# A Nanobody on an SRPBCC-Family Protein: Sixteen Mutants Worked Through

The target is an SRPBCC-family protein from *Solimonas*, possibly one domain of a longer chain.

Target sequence: MITIRCRIFLCQAPDEVFAFAADYRNDPLWRKGVIATRCEPDGAPALGTRMHETLQMFGVRAETLSEVIAWEPGRRTAFRVLSGPVPCEGRRLFEAEGNGTCLSYVLHLQPPGHRRLLGPLLALLFRWQVGNDLKRLRRTLAAPGLQVA

The binder is a nanobody, a single antibody domain that usually grips its target through three loops, CDR1 to CDR3. Its residues are numbered sequentially along the chain.

Starting design: EVQLVESGGGLVQPGGSLRLSCAASGRTDSIHLMAWFRQAPGQEREFVAGIYENPSVTLYADSVRGRFTNSRDNSKNTLYLQMNSLRAEDTAVYYCAASRGPGIEGYPEPGYYDYWGQGTLVTVSS

Predicted starting complex, target first:
């Protein structure tokens, strides 16, 4: 198992950050490898929502089916991959810090096969990708025209 | 190929309201961002408002924030712009535009958009 833990400080309040960054339908806007996300049922994610994602990461295109396993408005969301190339769970934690939000982004990955030899390399690549995605999220939330309903 | 057709333009008094519509047809499944631009005589096209496939995520120019409301009906592939509290400086030809590009940083630039409508004239005059 590979565990990726990244944190970033965001200037916006937790409810504002959560409204954008916990809504998995917005992932294509800030997570570079996410091409498309569709929720079932249609609409805002909630506990039990299933997510169909098309991903392109590290030169590999894949489709995944996931389920929202935690949904605590303004605080926390988590998902579990039900079907896809890599078993994975993810969590996003939104904690007040000063005038803004500390977002903790956690991934647990279980690479298939003889993953032990590739594990450290995959961990480095995923940590780098997540770090860049969080920086992109920060820039996106700072966009002067952006509104989230 | 995507075709965009605007409607709803017209003459309105200052302080009045108007609702623009943009119907999209063709291969619209690749459109991630739809937007309104406007062009007054002698000026460059200017970004007004945009909306993503997730319609809760919207973008507004500072000059229209709080007065204009963008909305999108994905089942009808239709983009709407509700314009309230209209002013003389809002007089322009309004264009619907659509982009296949993901992301947010290119949105104010006309070059980011792949498809354009023919425009609808909005005149705000007493």
């Amino acid at each position: 198992m590979i565990t990726i833990r990244c944190r970033i400080f965001l200037c916006q309040a937790p409810d504002e950050v959560f409204a954008f960054a916990a809504d998995y339908r917005n992932d294509p806007l800030w997570r570079k490898g996410v091409i498309a996300t569709r929720c079932e049922p249609d609409g805002a994610p909630a506990l039990g929502t299933r997510m169909h994602e098309t991903l392109q990461m590290f030169g590999v295109r894949a489709e995944t089916l996931s389920e929202v396993i935690a949904w605590e408005p303004g605080r926390r969301t988590a998902f579990r991959v039900l079907s896809g190339p890599v078993p994975c769970e993810g969590r996003r934690l939104f904690e007040a810090e000063g005038n803004g939000t500390c977002l903790s982004y956690v991934l647990h990955l279980q690479p298939p096969g003889h993953r032990r030899l590739l594990g450290p390399l995959l961990a480095l690549l995923f940590r780098w990708q997540v770090g860049n995605d969080l920086k992109r999220l920060r820039r996106t939330l700072a966009a002067p025209g952006l509104q989230v309903a | 190929e995507v075709q965009l057709v605007e409607s709803g333009g017209g003459l309105v008094q200052p302080g009045g309201s108007l609702r623009l519509s943009c119907a999209a047809s063709g291969r619209t499944d690749s459109i991630h961002l739809m937007a309104w631009f406007r062009q007054a005589p002698g000026q460059e096209r200017e970004f007004v408002a945009g909306i993503y496939e997730n319609p809760s995520v919207t973008l507004y120019a500072d000059s229209v924030r709080g007065r204009f409301t963008n909305s999108r009906d994905n089942s009808k592939n239709t983009l709407y712009l509700q314009m309230n509290s209209l002013r003389a400086e809002d007089t322009a030809v309004y264009y619907c535009a659509a982009s296949r590009g993901p992301g947010i940083e290119g949105y104010p630039e006309p070059g980011y958009y792949d498809y354009w409508g023919q425009g609808t004239l909005v005149t705000v005059s007493s």

The starting design leans mostly on CDR2. Binder Tyr52 lies against target Leu29, Val57 against target Phe20, and Leu59 against target Leu146. Binder Asn54 hydrogen-bonds to target Asp23, Arg25 and Asn26. The backbones of binder Ser56, Thr58 and Tyr60 pair with those of target Ala149, Gln147 and Gly145. From CDR3, binder Ile104 fills a greasy patch at target Thr140, Ala143 and Leu146, while Glu105 forms a salt bridge with target Arg139.

Structures and effects alike are computed by a model; nothing here has been measured. Each mutant is compared with the current lead, the best design so far.

## 1. L59Y, G103T, E105D

This mutant is expected to reduce affinity, so the starting design remains the current lead. The contacts don't explain why. Binder Tyr59 still rests on target Leu146, and Asp105 reaches target Arg136 as well as Arg139. Thr103 only grazes target Pro28, Leu29 and Arg136. The shorter acid at 105 may hold its partners less well, but the three edits cannot be separated.

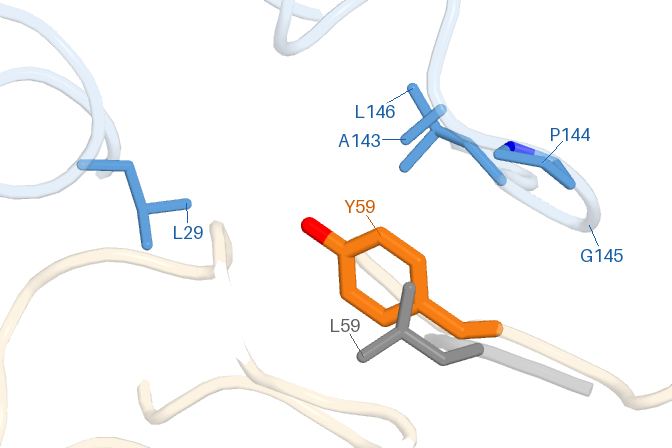
Close-up of L59Y, with the old side chain in gray, the new one in orange, and target residues Leu29, Ala143, Pro144, Gly145 and Leu146 in blue. Here and below, any dashes link polar atoms that lie close in one sampled model; the text goes by what most predictions agree on, which may be fewer bonds.

## 2. N54Y, L59K, E105I

Affinity is expected to fall sharply, and the lead is unchanged. The model no longer settles on a way for this mutant to bind, so there are no new contacts to read. In the lead, Leu59 meets target Leu146 and Glu105 pairs with target Arg139. Lysine puts a charge beside a greasy residue, and isoleucine cannot form a salt bridge, so both edits probably suit their surroundings poorly.

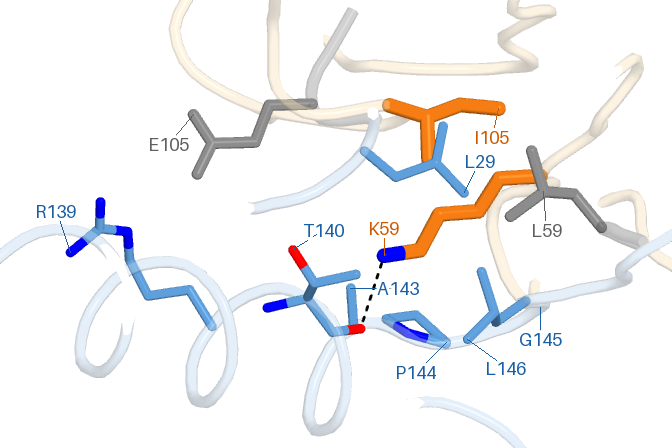
Close-up of L59K and E105I beside target residues Leu29, Arg139, Thr140, Ala143, Pro144, Gly145 and Leu146.

## 3. V57L, T58N, L59S

The combination is expected to reduce affinity, and the lead stays. Binder Leu57 gains ground, touching target Asn26 and Val148 as well as Phe20, and the backbone at 58 still pairs with target Gln147. Elsewhere, binder Tyr52 shifts from target Leu29 to Leu146, and Tyr60 loses its packing on Gln147. Ser59 still touches Leu146, but being smaller and more polar it probably offers less greasy contact there.

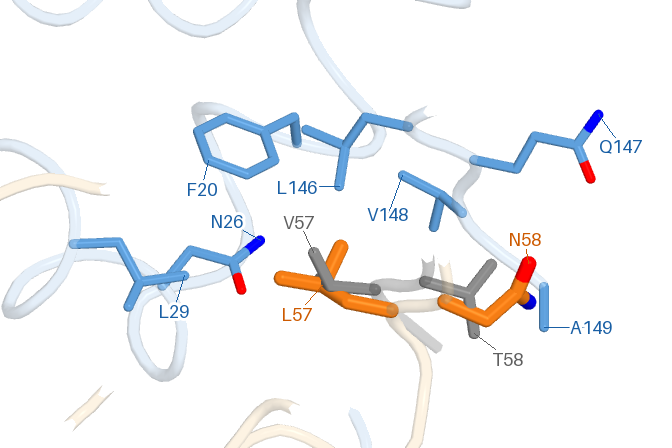
Close-up of V57L and T58N beside target residues Phe20, Asn26, Leu29, Leu146, Gln147, Val148 and Ala149.

## 4. N54S, S56G, I104V

A large loss of affinity is expected, and the starting design is kept. No dependable binding pose emerges. The edits touch three separate anchors: Asn54's hydrogen bonds to target Asp23, Arg25 and Asn26, the backbone pairing of residue 56 with target Ala149, and Ile104's greasy contacts. Each replacement is smaller, which may weaken the fit, though the blame cannot be divided.

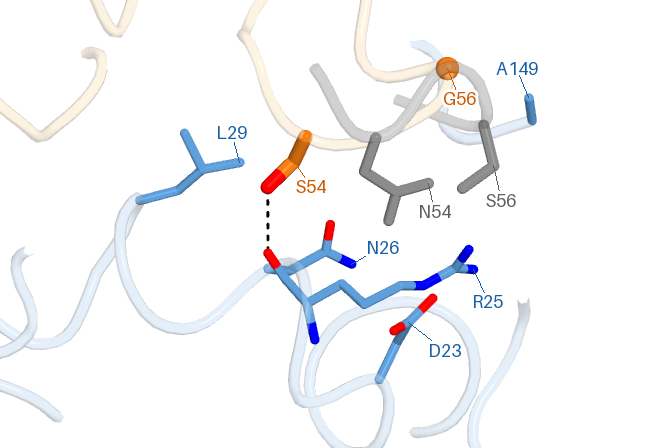
Close-up of N54S and S56G beside target residues Asp23, Arg25, Asn26, Leu29 and Ala149.

## 5. Y52F, V57Q, E105Q

Here too the edits are expected to reduce affinity greatly, leaving the lead in place. The predicted complex loses its definition. Phe52 keeps the aromatic ring that could face target Leu29, so the likelier problems are the other two edits: polar Gln57 opposite target Phe20, and neutral Gln105, which cannot form a salt bridge with target Arg139. That remains an inference.

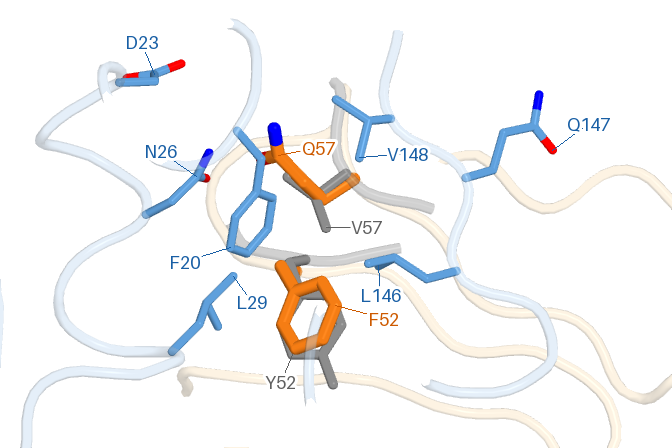
Close-up of V57Q and Y52F beside target residues Phe20, Asp23, Asn26, Leu29, Leu146, Gln147 and Val148.

## 6. S56Y, T58Q, I104S

Affinity is expected to drop by a wide margin, and the lead does not change. Again the model finds no settled pose. Residues 56 and 58 meet the target through their backbones, so their side chains matter less directly. Ile104 is different: its side chain touches target Thr140, Ala143 and Leu146, where a small polar serine probably makes a poor filler.

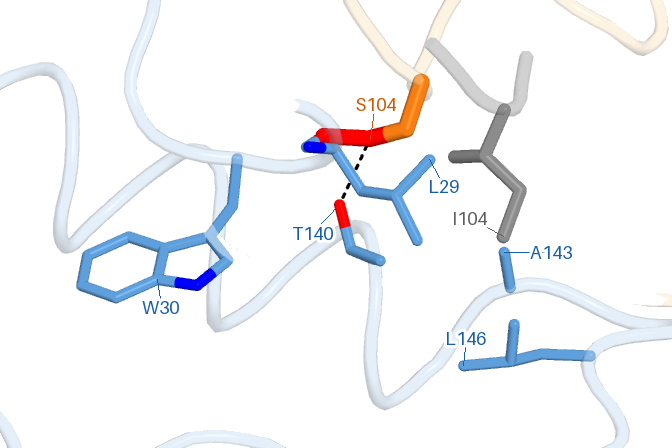
Close-up of I104S beside target residues Leu29, Trp30, Thr140, Ala143 and Leu146.

## 7. S56G, V57N, E105D

This trio is expected to reduce affinity heavily, so the starting design is carried forward once more. No reliable arrangement at the interface survives. Asp105 keeps the negative charge that target Arg139 calls for, yet that does not rescue the mutant. Polar Asn57 in place of a greasy valine facing target Phe20 is a plausible contributor, as is Gly56, but neither is isolated.

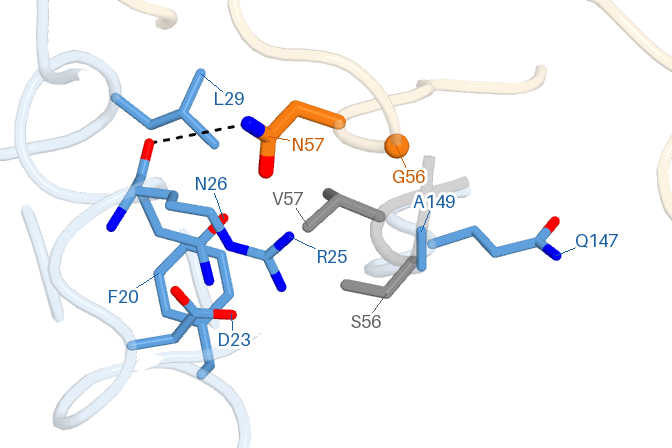
Close-up of V57N and S56G beside target residues Phe20, Asp23, Arg25, Asn26, Leu29, Gln147 and Ala149.

## 8. E53W, T58N, E109S

This mutant is expected to enhance affinity, and it becomes the current lead. Glu53 had no steady partner, whereas Trp53 lies against target Arg25; a broad aromatic ring can pair well with a positive charge, which may help. Nearby, binder His32 gains contact with target Leu29, and the Tyr52 side chain now hydrogen-bonds to the backbone of Arg25 and touches Asn26. Residue 58 keeps its backbone pairing with target Gln147, and 109 touches nothing steadily before or after.

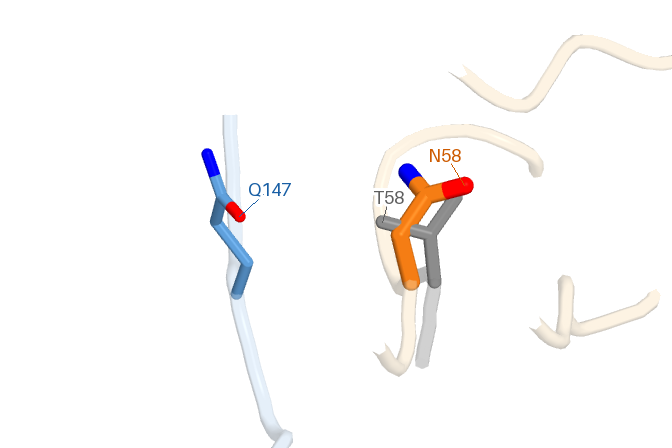
Close-up of T58N beside target residue Gln147.

## 9. L59I, G103S, E105S

Against the new lead, these edits are expected to reduce affinity strongly, and they are dropped. The pose is lost. In the lead, Leu59 covers target Gly145 and Leu146, Gly103 lightly touches Pro28 and Leu29, and Glu105 pairs with Arg139. Isoleucine is as greasy as leucine, so the missing charge at 105 is the more obvious mismatch, though not a proven cause.

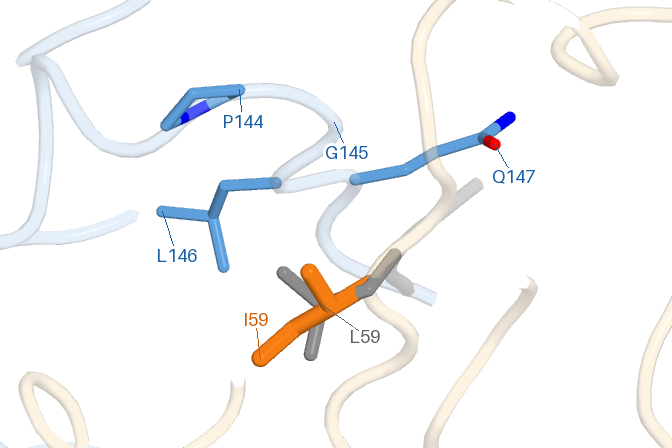
Close-up of L59I beside target residues Pro144, Gly145, Leu146 and Gln147.

## 10. Y52F, V57L, N58K

Much weaker affinity is expected, and the lead of mutant 8 stands. This time the pose holds, so the contacts can be compared. Phe52 still meets target Leu29 but loses the hydrogen bond to the backbone of Arg25, as fits a ring without its hydroxyl, and no longer touches Asn26. Trp53 also leaves Arg25. Leu57 adds contacts with target Asn26 and Val148, and Lys58 keeps its backbone pairing with Gln147, but these do not make up the difference.

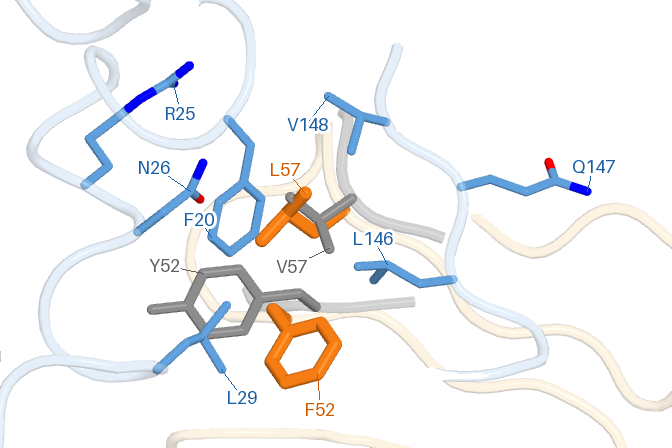
Close-up of V57L and Y52F beside target residues Phe20, Arg25, Asn26, Leu29, Leu146, Gln147 and Val148.

## 11. Y52R, N54Q, E105Y

The mutant is expected to reduce affinity by a large amount, and the lead is retained. No stable pose is predicted. Arg52 replaces an aromatic residue with a positive charge close to target Arg25, where like charges should repel. Tyr105, meanwhile, gives up the negative charge that pairs with target Arg139. Either could contribute, as could the longer Gln54.

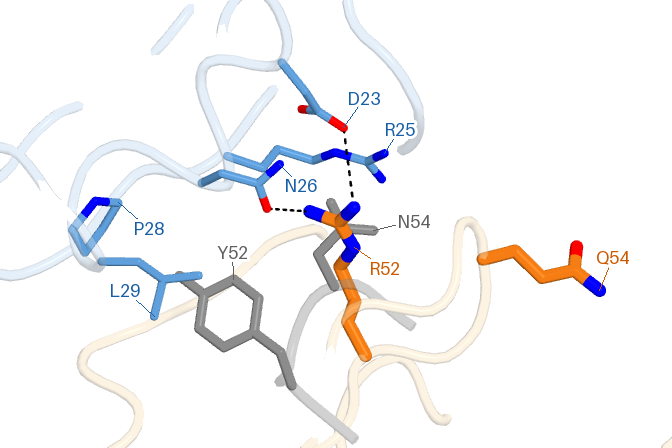
Close-up of Y52R and N54Q beside target residues Asp23, Arg25, Asn26, Pro28 and Leu29.

## 12. S56L, L59Y, I104R

A severe loss of affinity is expected, so the lead is again unaltered. The interface cannot be placed with any assurance. The clearest clash of character is at 104, where the lead's isoleucine sits against target Thr140: arginine is bulky and positive, and target Arg136 and Arg139 lie close by in the sequence. That is a reasonable suspicion, not a verdict.

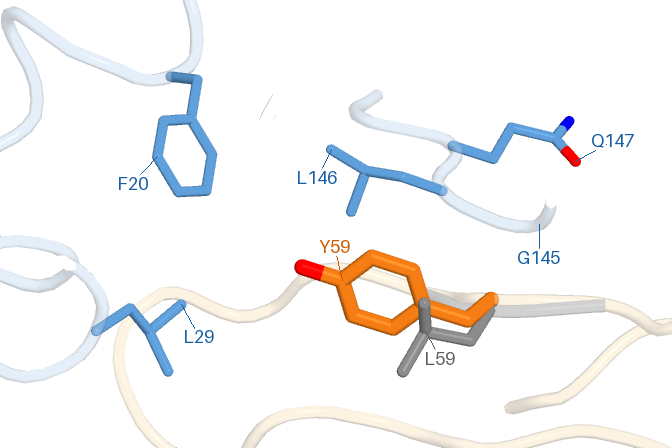
Close-up of L59Y, laid onto the earlier design's pose, beside target residues Phe20, Leu29, Gly145, Leu146 and Gln147.

## 13. P55S, N58T, P108S

These edits are expected to enhance affinity, and the mutant becomes the current lead. Pro55 had no steady contact; Ser55 rests on target Arg25 and hydrogen-bonds to Asn26, as a small polar side chain can. The Asn54 side chain now hydrogen-bonds to the backbones of target Arg25 and Thr37, and Val57 adds Leu146. In exchange, His32, Tyr52 and Trp53 lose their contacts with Leu29, Asn26 and Arg25 respectively. Thr58, the starting residue restored, keeps the backbone pairing with Gln147, while 108 stays without a steady contact.

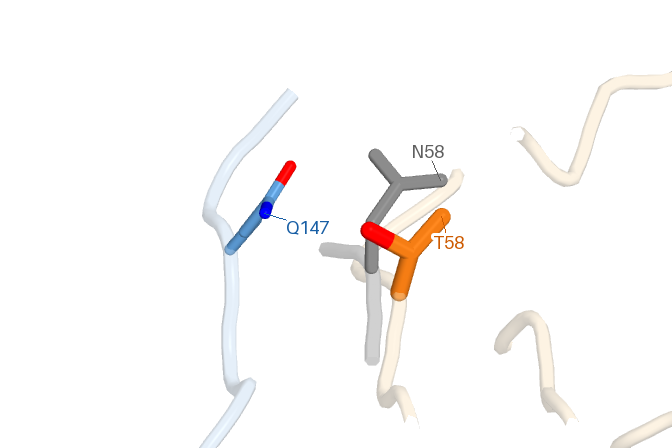
Close-up of N58T beside target residue Gln147.

## 14. S55N, V57T, E105Y

Compared with the latest lead, this mutant is expected to reduce affinity drastically, and it is set aside. The model loses the pose. Glu105 in the lead lies against target Arg136 and forms a salt bridge with Arg139; tyrosine has no negative charge to offer either arginine. Thr57 is also more polar than the valine that touches target Phe20 and Leu146.

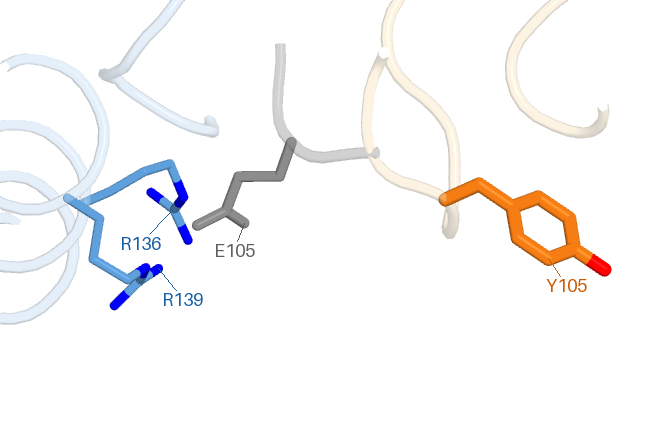
Close-up of E105Y, laid onto the earlier design's pose, beside target residues Arg136 and Arg139.

## 15. S55D, T58A, L59F

Affinity is expected to suffer badly, and the lead of mutant 13 remains. The pose survives. Asp55 might seem suited to target Arg25, yet it leaves both Arg25 and Asn26 and only brushes Ala149. Asn54 trades its hydrogen bonds to the backbones of Arg25 and Thr37 for contacts with Arg25 and Asn26, and Val57 leaves Leu146. Ala58 keeps the backbone pairing and Phe59 still covers Leu146, so the rearrangement around 54 and 55 is the likelier weakness.

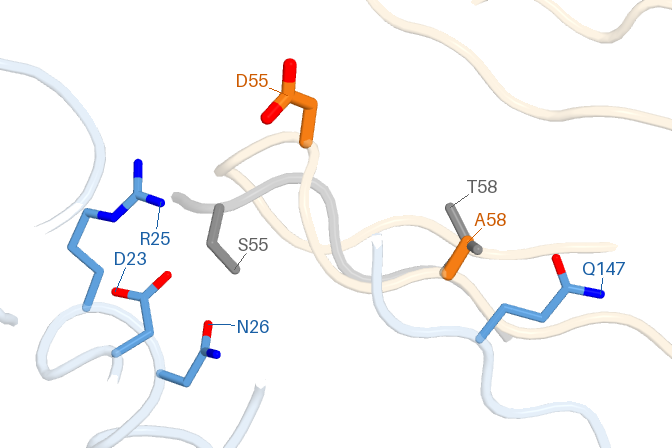
Close-up of T58A and S55D beside target residues Asp23, Arg25, Asn26 and Gln147.

## 16. Y52V, S55L, L59D

The last mutant is expected to reduce affinity greatly, and the lead is not replaced. No firm pose remains. Val52 lacks both the ring and the hydroxyl of tyrosine, Leu55 cannot hydrogen-bond to target Asn26 through its side chain, and Asp59 sets a charge against greasy Leu146. All three probably run against the local chemistry.

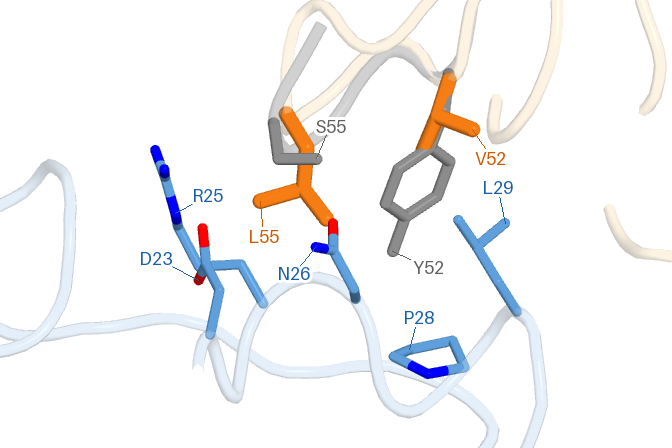
Close-up of S55L and Y52V, laid onto the earlier design's pose, beside target residues Asp23, Arg25, Asn26, Pro28 and Leu29.

## The best design and what this target wants

The best design overall is mutant 13, which differs from the start by E53W, P55S, P108S and E109S. It is expected to enhance affinity greatly over the starting design.

Final design: EVQLVESGGGLVQPGGSLRLSCAASGRTDSIHLMAWFRQAPGQEREFVAGIYWNSSVTLYADSVRGRFTNSRDNSKNTLYLQMNSLRAEDTAVYYCAASRGPGIEGYSSPGYYDYWGQGTLVTVSS

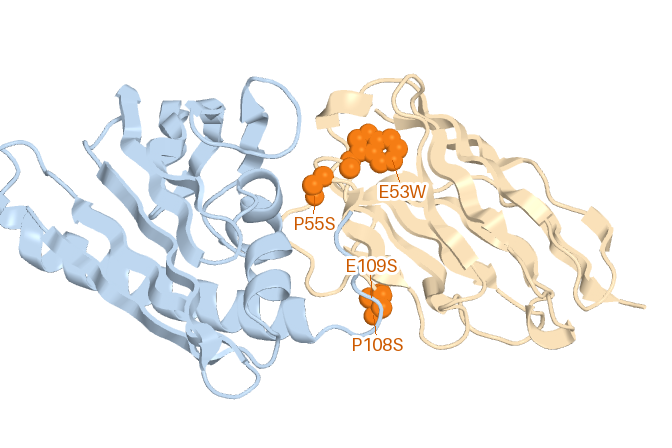
The whole final complex, with the target in pale blue, the binder in pale orange, and the side chains that differ from the start as orange spheres.

The predictions favor a binder whose CDR2 carries most of the interface. At 52 they favor tyrosine, which offers a ring to target Leu29 and a hydroxyl for the backbone of Arg25. Asn54 and Ser55 suit the polar stretch around Arg25 and Asn26; larger or charged replacements at 55 appear only in failed mutants. Valine at 57 and leucine at 59 suit the greasy surface of Phe20 and Leu146. Extra contacts from Leu57 never came with a gain.

Residue 58 works through its backbone, so its side chain looks more tolerant: threonine and asparagine both appear in leads. Ser56 is best left alone, since every change there came with a collapse. Trp53 arrived with a gain, but its contact with Arg25 does not persist in the final design, so its value is uncertain.

In CDR3, the predictions favor a greasy isoleucine at 104 and a glutamate at 105 facing Arg136 and Arg139. Aspartate at 105 kept the salt bridge once without a gain, and no neutral replacement succeeded.

What to avoid, then, is charge against Leu146, polar side chains against Phe20, and the loss of negative charge opposite the arginines. Because the edits came in threes, these remain well-supported suspicions rather than isolated effects.